# Substitutions in a nanobody directed at a Phytoactinopolyspora polyketide cyclase

The target is a polyketide cyclase from Phytoactinopolyspora.

Target sequence: MRSRAFRLRTRWLIDDERQRCWEFLTAPGQRWRDWWPRLQEIHVDRADDLVGSEARCVWRSPIGYRVRTDLKLVDVVAEKRVELSVRGDVTGGAVVEFAAGSSGGTLIDVALELTPAARWMRLTTPVLRPLFMFGHRVVMRGGERGMNAVLVGRRAVD

Starting nanobody, numbered sequentially along the chain: EVQLQASGGGLVQAGGSLRLSCAASGSRILRSSWAWYRQSPGKERELVAKSKFGKTDYADSVKGRFTISNDAAKNTVDLQMNSLKPEDTAVYYCNAQVWNLRSPDPDPDDVWGQGTQVTVSS

Backbone model:
């Protein structure tokens, strides 16, 4: 039985300018686990020009289940847009757009489309769909808070 | 409002080539996929090519002859059609799935361009 796709929108409000947000998220050697609380494991294979870069991630939900995702950058418009493909326990992708917000901050908009692929997820999604959606929201809120905390902390030391 | 504008159709001899182009415009949009469909008289609209998250799919009848490509910076998608056959004659439509950032709707909209006629003569 085919599981219905998860279609999710997330907006991050980051208290820093767009160029710095871009540089942060695309930094070589970025220490993702230092600031993104639900990211349990990550292994990055960076391509020279970004497109084709891969990240193998394990995410831990707030209730304990783990989701493996293999992310690949498939298109990049510097400081404006990133497109990702996703494989692993889920398949699909995401589009990420960066825009200037009011007061000098940055809006990072994510549109995500993922279909369960792992058997455990496909079999449980008809019942557990709201739980998976909640877990995603917790993971993404943690990322927003973590990124803000790092960027604000860097300016305070400047 | 998101709008799609298609161009590049026309008349061509069998064995020839055409390149269709489609541009998206609108305030603050996120796009998840591009597609080209075609419709011959008396037939249902059929998928020709689709590009979504870096993956491309083609109808069997065009595989190896048509190539879909997109330019994220220009917000365009093209369909390069080579080795055209009379059976490729149809009205071609571009389609995109888009999120309007000003809308709270979590589901993307399907947006369609105007058709462009491609005619392949023997």
């Amino acid at each position: 039985m085919r599981s219905r796709a998860f279609r999710l929108r997330t907006r991050w409000l980051i208290d820093d300018e767009r160029q710095r947000c871009w540089e942060f998220l695309t930094a070589p050697g970025q220490r993702w686990r230092d600031w993104w609380p639900r990211l349990q494991e990550i292994h990055v294979d960076r391509a020279d020009d970004l497109v084709g870069s891969e990240a193998r991630c394990v995410w831990r939900s707030p209730i304990g289940y783990r989701v493996r995702t293999d992310l690949k950058l498939v298109d990049v418009v510097a400081e404006k847009r990133v497109e990702l493909s996703v494989r692993g326990d889920v398949t699909g992708g995401a589009v990420v757009e960066f825009a200037a917000g009011s007061s000098g901050g940055t809006l990072i908009d994510v549109a995500l489309e993922l279909t369960p692929a792992a058997r455990w997820m496909r079999l449980t999604t008809p019942v557990l769909r709201p739980l998976f959606m909640f877990g995603h929201r917790v993971v993404m809120r943690g990322g927003e808070r973590g990124m803000n905390a790092v960027l604000v902390g860097r300016r305070a030391v400047d | 409002e998101v709008q799609l504008q298609a161009s590049g159709g026309g008349l061509v001899q069998a064995g020839g080539s055409l390149r269709l182009s489609c541009a998206a415009s609108g305030s603050r949009i996120l796009r998840s996929s591009w597609a080209w469909y075609r419709q011959s008289p008396g037939k249902e609209r059929e998928l020709v090519a689709k590009s979504k998250f870096g993956k491309t799919d083609y109808a069997d009848s065009v595989k190896g002859r048509f190539t879909i490509s997109n330019d994220a910076a220009k917000n365009t998608v093209d369909l390069q059609m080579n080795s055209l056959k009379p059976e490729d004659t149809a009205v071609y439509y571009c389609n995109a799935q888009v999120w309007n950032l000003r809308s709270p709707d979590p589901d993307p909209d399907d947006v369609w361009g105007q058709g462009t006629q491609v005619t392949v003569s023997s």

All structures and binding outcomes described here are computed predictions, and none has been measured experimentally.

1. With S103T in place, the binder is predicted to outbind the starting design. In the binder's CDR3 loop, Ser103 makes a backbone hydrogen bond with target Arg9, and Thr103 does the same, so the contacts do not explain the gain. The branched threonine side chain may help to restrict the loop's shape. This mutant becomes the baseline.

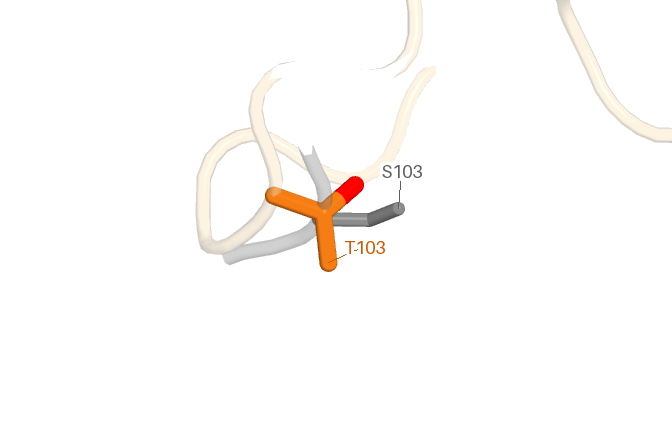
S103T is shown with the old side chain in gray and the new one in orange; target residues, blue in the close-ups, are too distant to be drawn here. These views use one predicted model apiece and draw its polar contacts as dashes; only those that persist from model to model count as bonds in the text.

2. With L30S in place, predicted binding falls. Leu30 in CDR1 rests against target Val95 and Glu97, whereas Ser30 hydrogen-bonds to target Glu83 in a shifted pose. Binder Arg31 gains a salt bridge with target Asp75, while binder Arg28 loses its bridge with target Asp109. The new polar contacts apparently fail to make up for the leucine's packing, and the baseline stands.

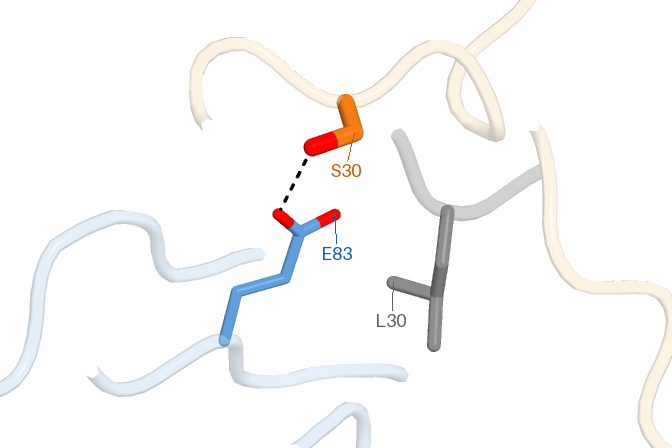
L30S is shown beside target Glu83, with the old binder laid onto the new pose.

3. F53L renders the binder far less sticky toward the target in the model. Phe53 in CDR2 lies against target Glu83, Ser85, Gly92, Gly93, Ala94 and Glu113, and makes a backbone hydrogen bond with Glu83. The leucine mutant cannot be placed reliably on the target. Glycine and alanine leave the main chain exposed, and a flat ring probably covers such a surface better than a branched side chain. Phe53 stays.

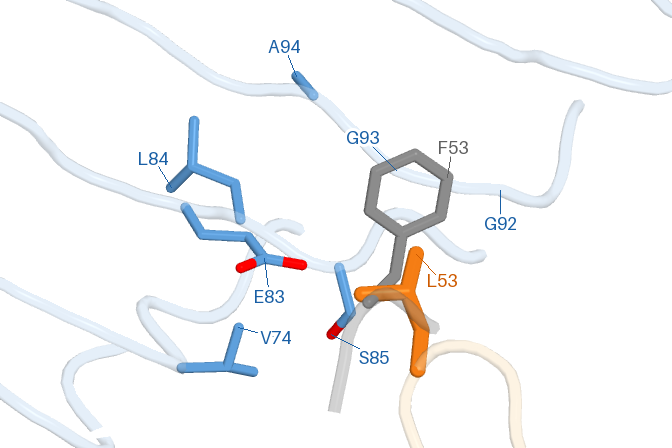
F53L is shown with target Val74, Glu83 to Ser85, and Gly92 to Ala94.

4. By the model's reckoning, the W99S mutant is a much weaker binder than the baseline. Trp99 in CDR3 packs against target Arg9 and Ala111, and with serine no dependable binding pose emerges. Serine is probably too small to replace a ring system that spans two target strands. The substitution is discarded.

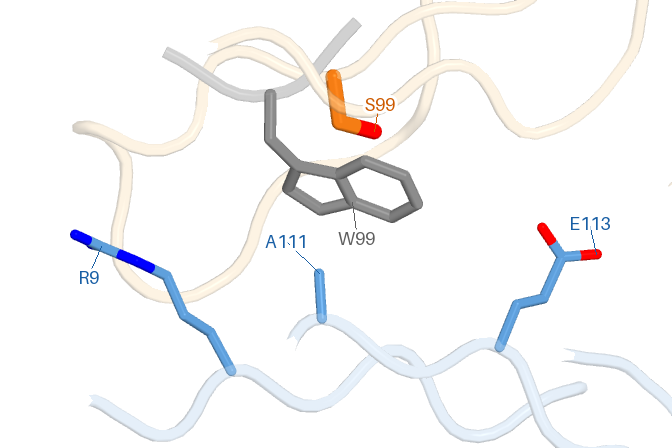
W99S is shown with target Arg9, Ala111 and Glu113.

5. With L30H in place, the binder is predicted to underperform the baseline by a wide margin. His30 still touches target Glu97 but gives up the leucine's contact with Val95, and the salt bridge from binder Arg28 to target Asp109 disappears. The polar imidazole ring is plausibly a poor partner for the nonpolar valine. Leu30 is retained.

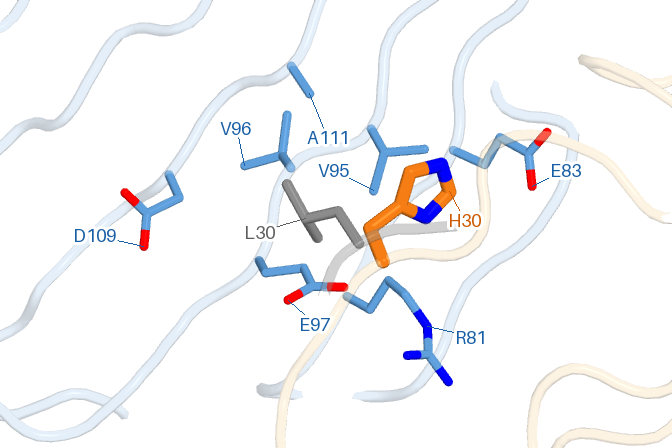
L30H is shown among target Arg81, Glu83, Val95 to Glu97, Asp109 and Ala111.

6. With L30Y in place, computed binding drops. Tyr30 keeps contact with target Val95 but trades Glu97 for Ala111 as the binder moves. New packing appears elsewhere, including binder Trp99 against target Arg7, while binder Arg28 again loses its salt bridge. The larger ring may not fit the space that leucine occupies without displacing the binder. The baseline is unchanged.

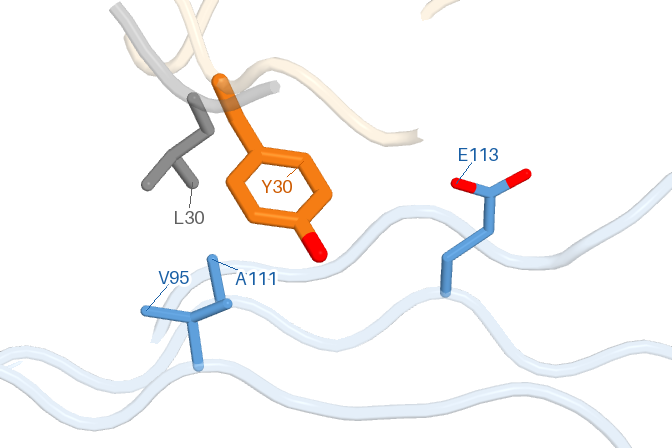
L30Y is shown with target Val95, Ala111 and Glu113, with the old binder laid onto the new pose.

7. N100S leaves the modelled binder about as sticky toward the target as before. Asn100 in CDR3 only grazes target Arg9, whereas Ser100 forms a backbone hydrogen bond with it. Binder Pro106 also gains contact with target Arg7, but the bridge from binder Arg28 to target Asp109 is lost. These changes may cancel, or the bridge may matter little. The substitution is not carried forward.

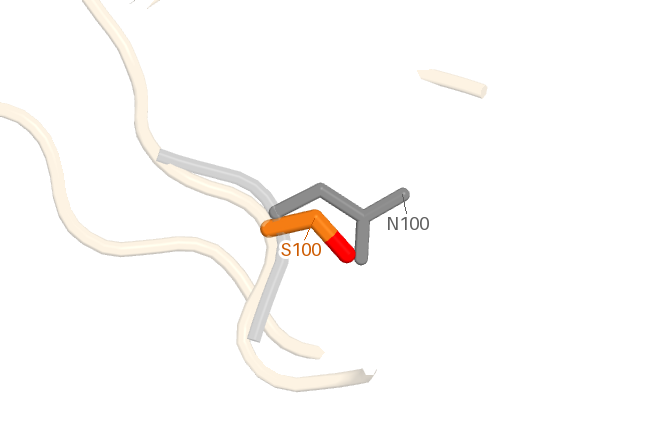
N100S is shown with no target residue near enough to be drawn.

8. By the model's reckoning, the F53V mutant binds far more weakly than the baseline. The broad contact of binder Phe53 around target Gly92, Gly93 and Ala94 gives way to an uncertain placement of the whole binder. Valine and leucine are both nonpolar and both fare badly, which suggests that the ring's size and flatness matter here. Phe53 is kept.

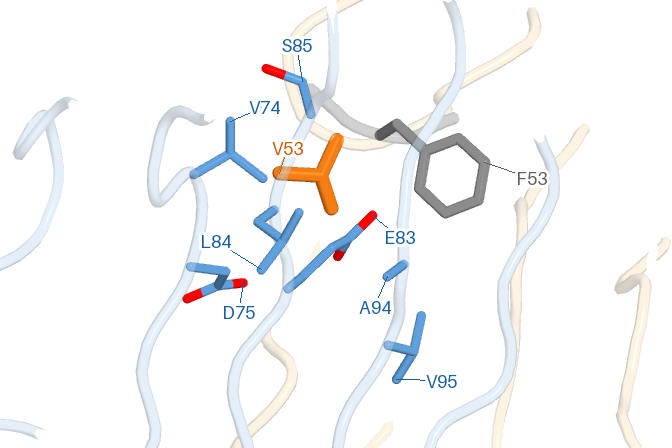
F53V is laid onto the earlier design's pose, beside target Val74, Asp75, Glu83 to Ser85, Ala94 and Val95.

9. With L101P in place, the binder is expected to outbind the baseline. Leu101 in CDR3 packs against target Glu97 and Asp109 and makes a backbone hydrogen bond with Arg11, whereas Pro101 only brushes target Arg9, Arg11 and Asp109. Further along the loop, however, binder Pro106 settles against target Arg7 and Leu8. Because proline restricts backbone rotation, the benefit may come from a loop shape that better follows this target strand. L101P joins S103T in the baseline.

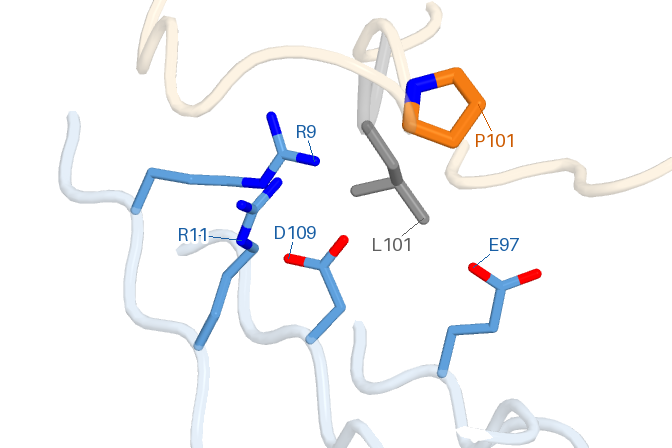
L101P is shown with target Arg9, Arg11, Glu97 and Asp109.

10. With P106G in place, predicted binding falls sharply. The packing of binder Pro106 against target Arg7 and Leu8 shrinks to a marginal contact between Gly106 and Arg7. Binder Thr103 and Asp105 also lose their backbone hydrogen bonds with target Arg9. Glycine removes the ring and adds flexibility, which probably loosens this whole stretch of CDR3. Pro106 stays.

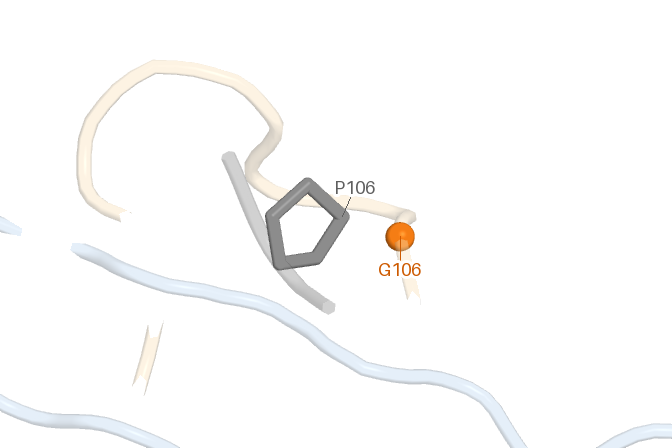
P106G is shown with the old binder laid onto the new pose and no target residue close enough to be drawn.

11. P104G makes the binder much less sticky toward the target in the prediction. Pro104 in CDR3 has only glancing contact with target Arg9 and Arg11, yet the glycine mutant has no well-defined pose. Direct contacts do not account for so large a loss. The proline may instead position its neighbours, Thr103 and Asp105, for bonding with the target. The substitution is rejected.

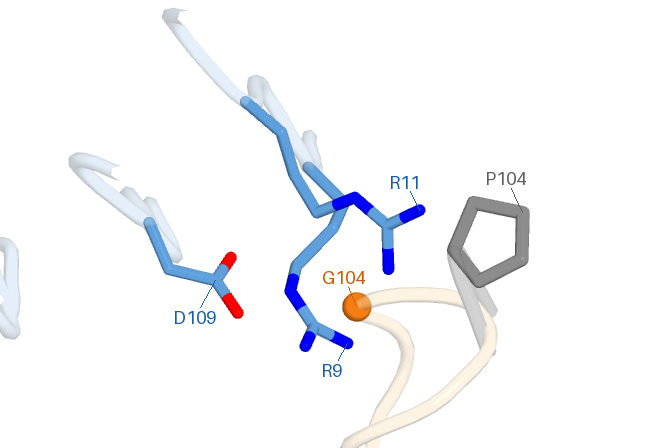
P104G is laid onto the earlier design's pose, beside target Arg9, Arg11 and Asp109.

12. By the model's reckoning, the N100Y mutant is a weaker binder than the baseline. Binder Asn100 now makes a backbone hydrogen bond with target Arg9, and Tyr100 preserves it. The contacts leave the loss unexplained, although a bulky ring may be awkward to accommodate within CDR3. Asn100 remains.

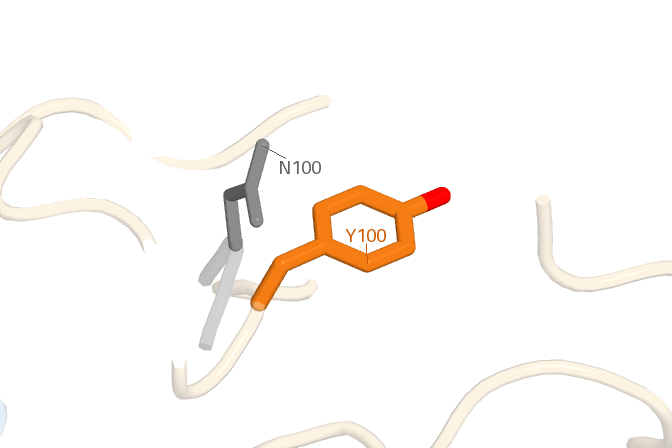
N100Y is shown with no target residue within drawing distance.

13. With L30S in place, this time alongside Pro101, the binder is predicted to underperform the baseline. Binder Leu30 here packs against target Val95 and Asp109, while Ser30 hydrogen-bonds to target Glu83. Binder Ser27 and Ile29 gain backbone hydrogen bonds with target Arg81, but binder Phe53 loses its contacts with Glu83, and binder Pro108 no longer packs against target Arg7. Extra hydrogen bonds again seem a poor exchange for the leucine's nonpolar fit, and Leu30 is kept.

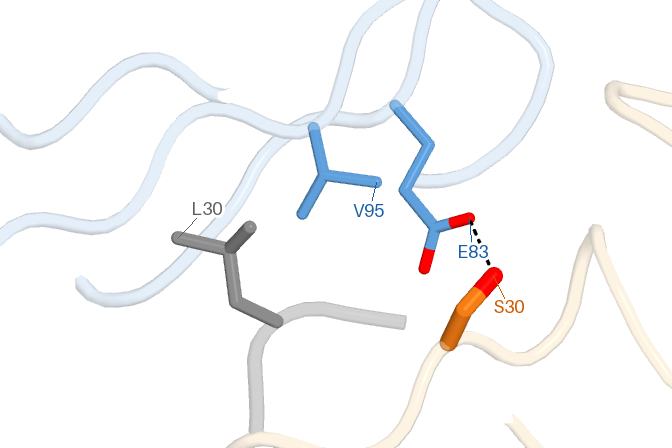
L30S is shown with target Glu83 and Val95, with the old binder laid onto the new pose.

14. With W99Y in place, computed binding rises. Binder Trp99 lies against target Arg9 and Ala111. Tyr99 keeps Ala111, exchanges Arg9 for Val95 and adds a hydrogen bond to target Glu113. Tyrosine probably suits the site because it retains the aromatic packing that serine lacks while carrying a hydroxyl far enough to reach the carboxylate. W99Y enters the baseline.

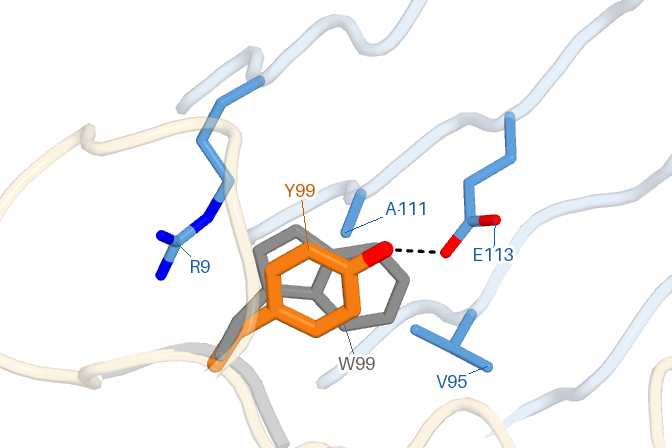
W99Y is shown with target Arg9, Val95, Ala111 and Glu113.

15. G54W renders the modelled binder far less sticky toward the target. Gly54 in CDR2 makes only slight contact with target Val74 and Glu83, and the tryptophan mutant yields no trustworthy complex. The large side chain may collide with the target or distort the loop that presents binder Phe53. Gly54 is retained.

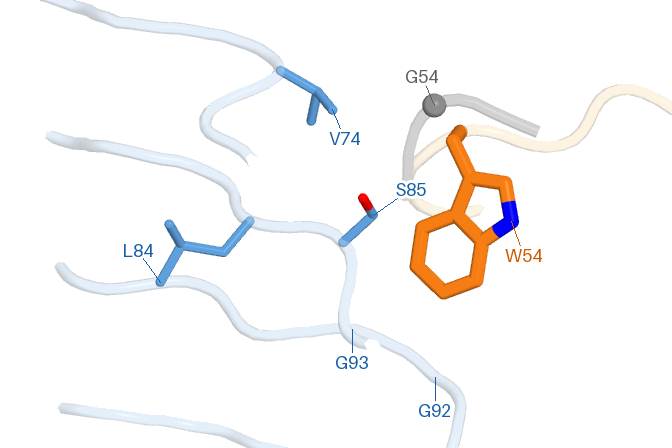
G54W is shown with target Val74, Leu84, Ser85, Gly92 and Gly93.

The best design overall combines S103T, L101P and W99Y. It is predicted to bind far better than the starting nanobody, and its interface is modelled with confidence.

Final sequence: EVQLQASGGGLVQAGGSLRLSCAASGSRILRSSWAWYRQSPGKERELVAKSKFGKTDYADSVKGRFTISNDAAKNTVDLQMNSLKPEDTAVYYCNAQVYNPRTPDPDPDDVWGQGTQVTVSS

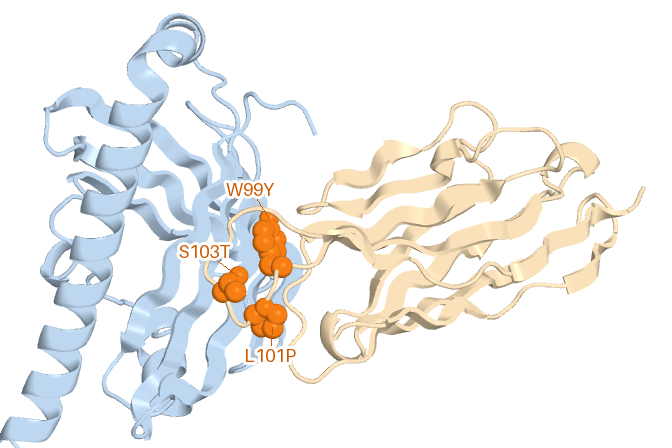
The whole final complex is shown with the target in pale blue, the binder in pale orange, and the side chains changed by S103T, L101P and W99Y as orange spheres.

Against this target, the predictions favor a binder that rests three largely nonpolar side chains on the strands. Binder position 53 does best with phenylalanine, lying over target Gly92, Gly93 and Ala94. Position 99 favors a ring, with tyrosine the best tested, as it covers target Val95 and Ala111 and hydrogen-bonds to Glu113. Position 30 favors leucine against target Val95. Around these, binder Arg28, Arg31, Lys52 and Asp107 form salt bridges in the final model, although no mutant tests them directly.

The predictions also favor a proline-rich CDR3 that follows the target strand from Arg7 to Arg11. Binder Asn100, Thr103 and Asp105 make backbone hydrogen bonds with target Arg9, and in the final model Pro101 makes one with target Arg11. Binder Pro106 packs against the strand, while Pro101 and Pro104 probably contribute mainly through loop shape.

The substitutions that the predictions disfavor are glycine at binder positions 104 or 106, smaller aliphatic side chains at 53, serine at 99, bulky rings at 54 or 100, and polar or aromatic replacements at 30, even when these bring new hydrogen bonds.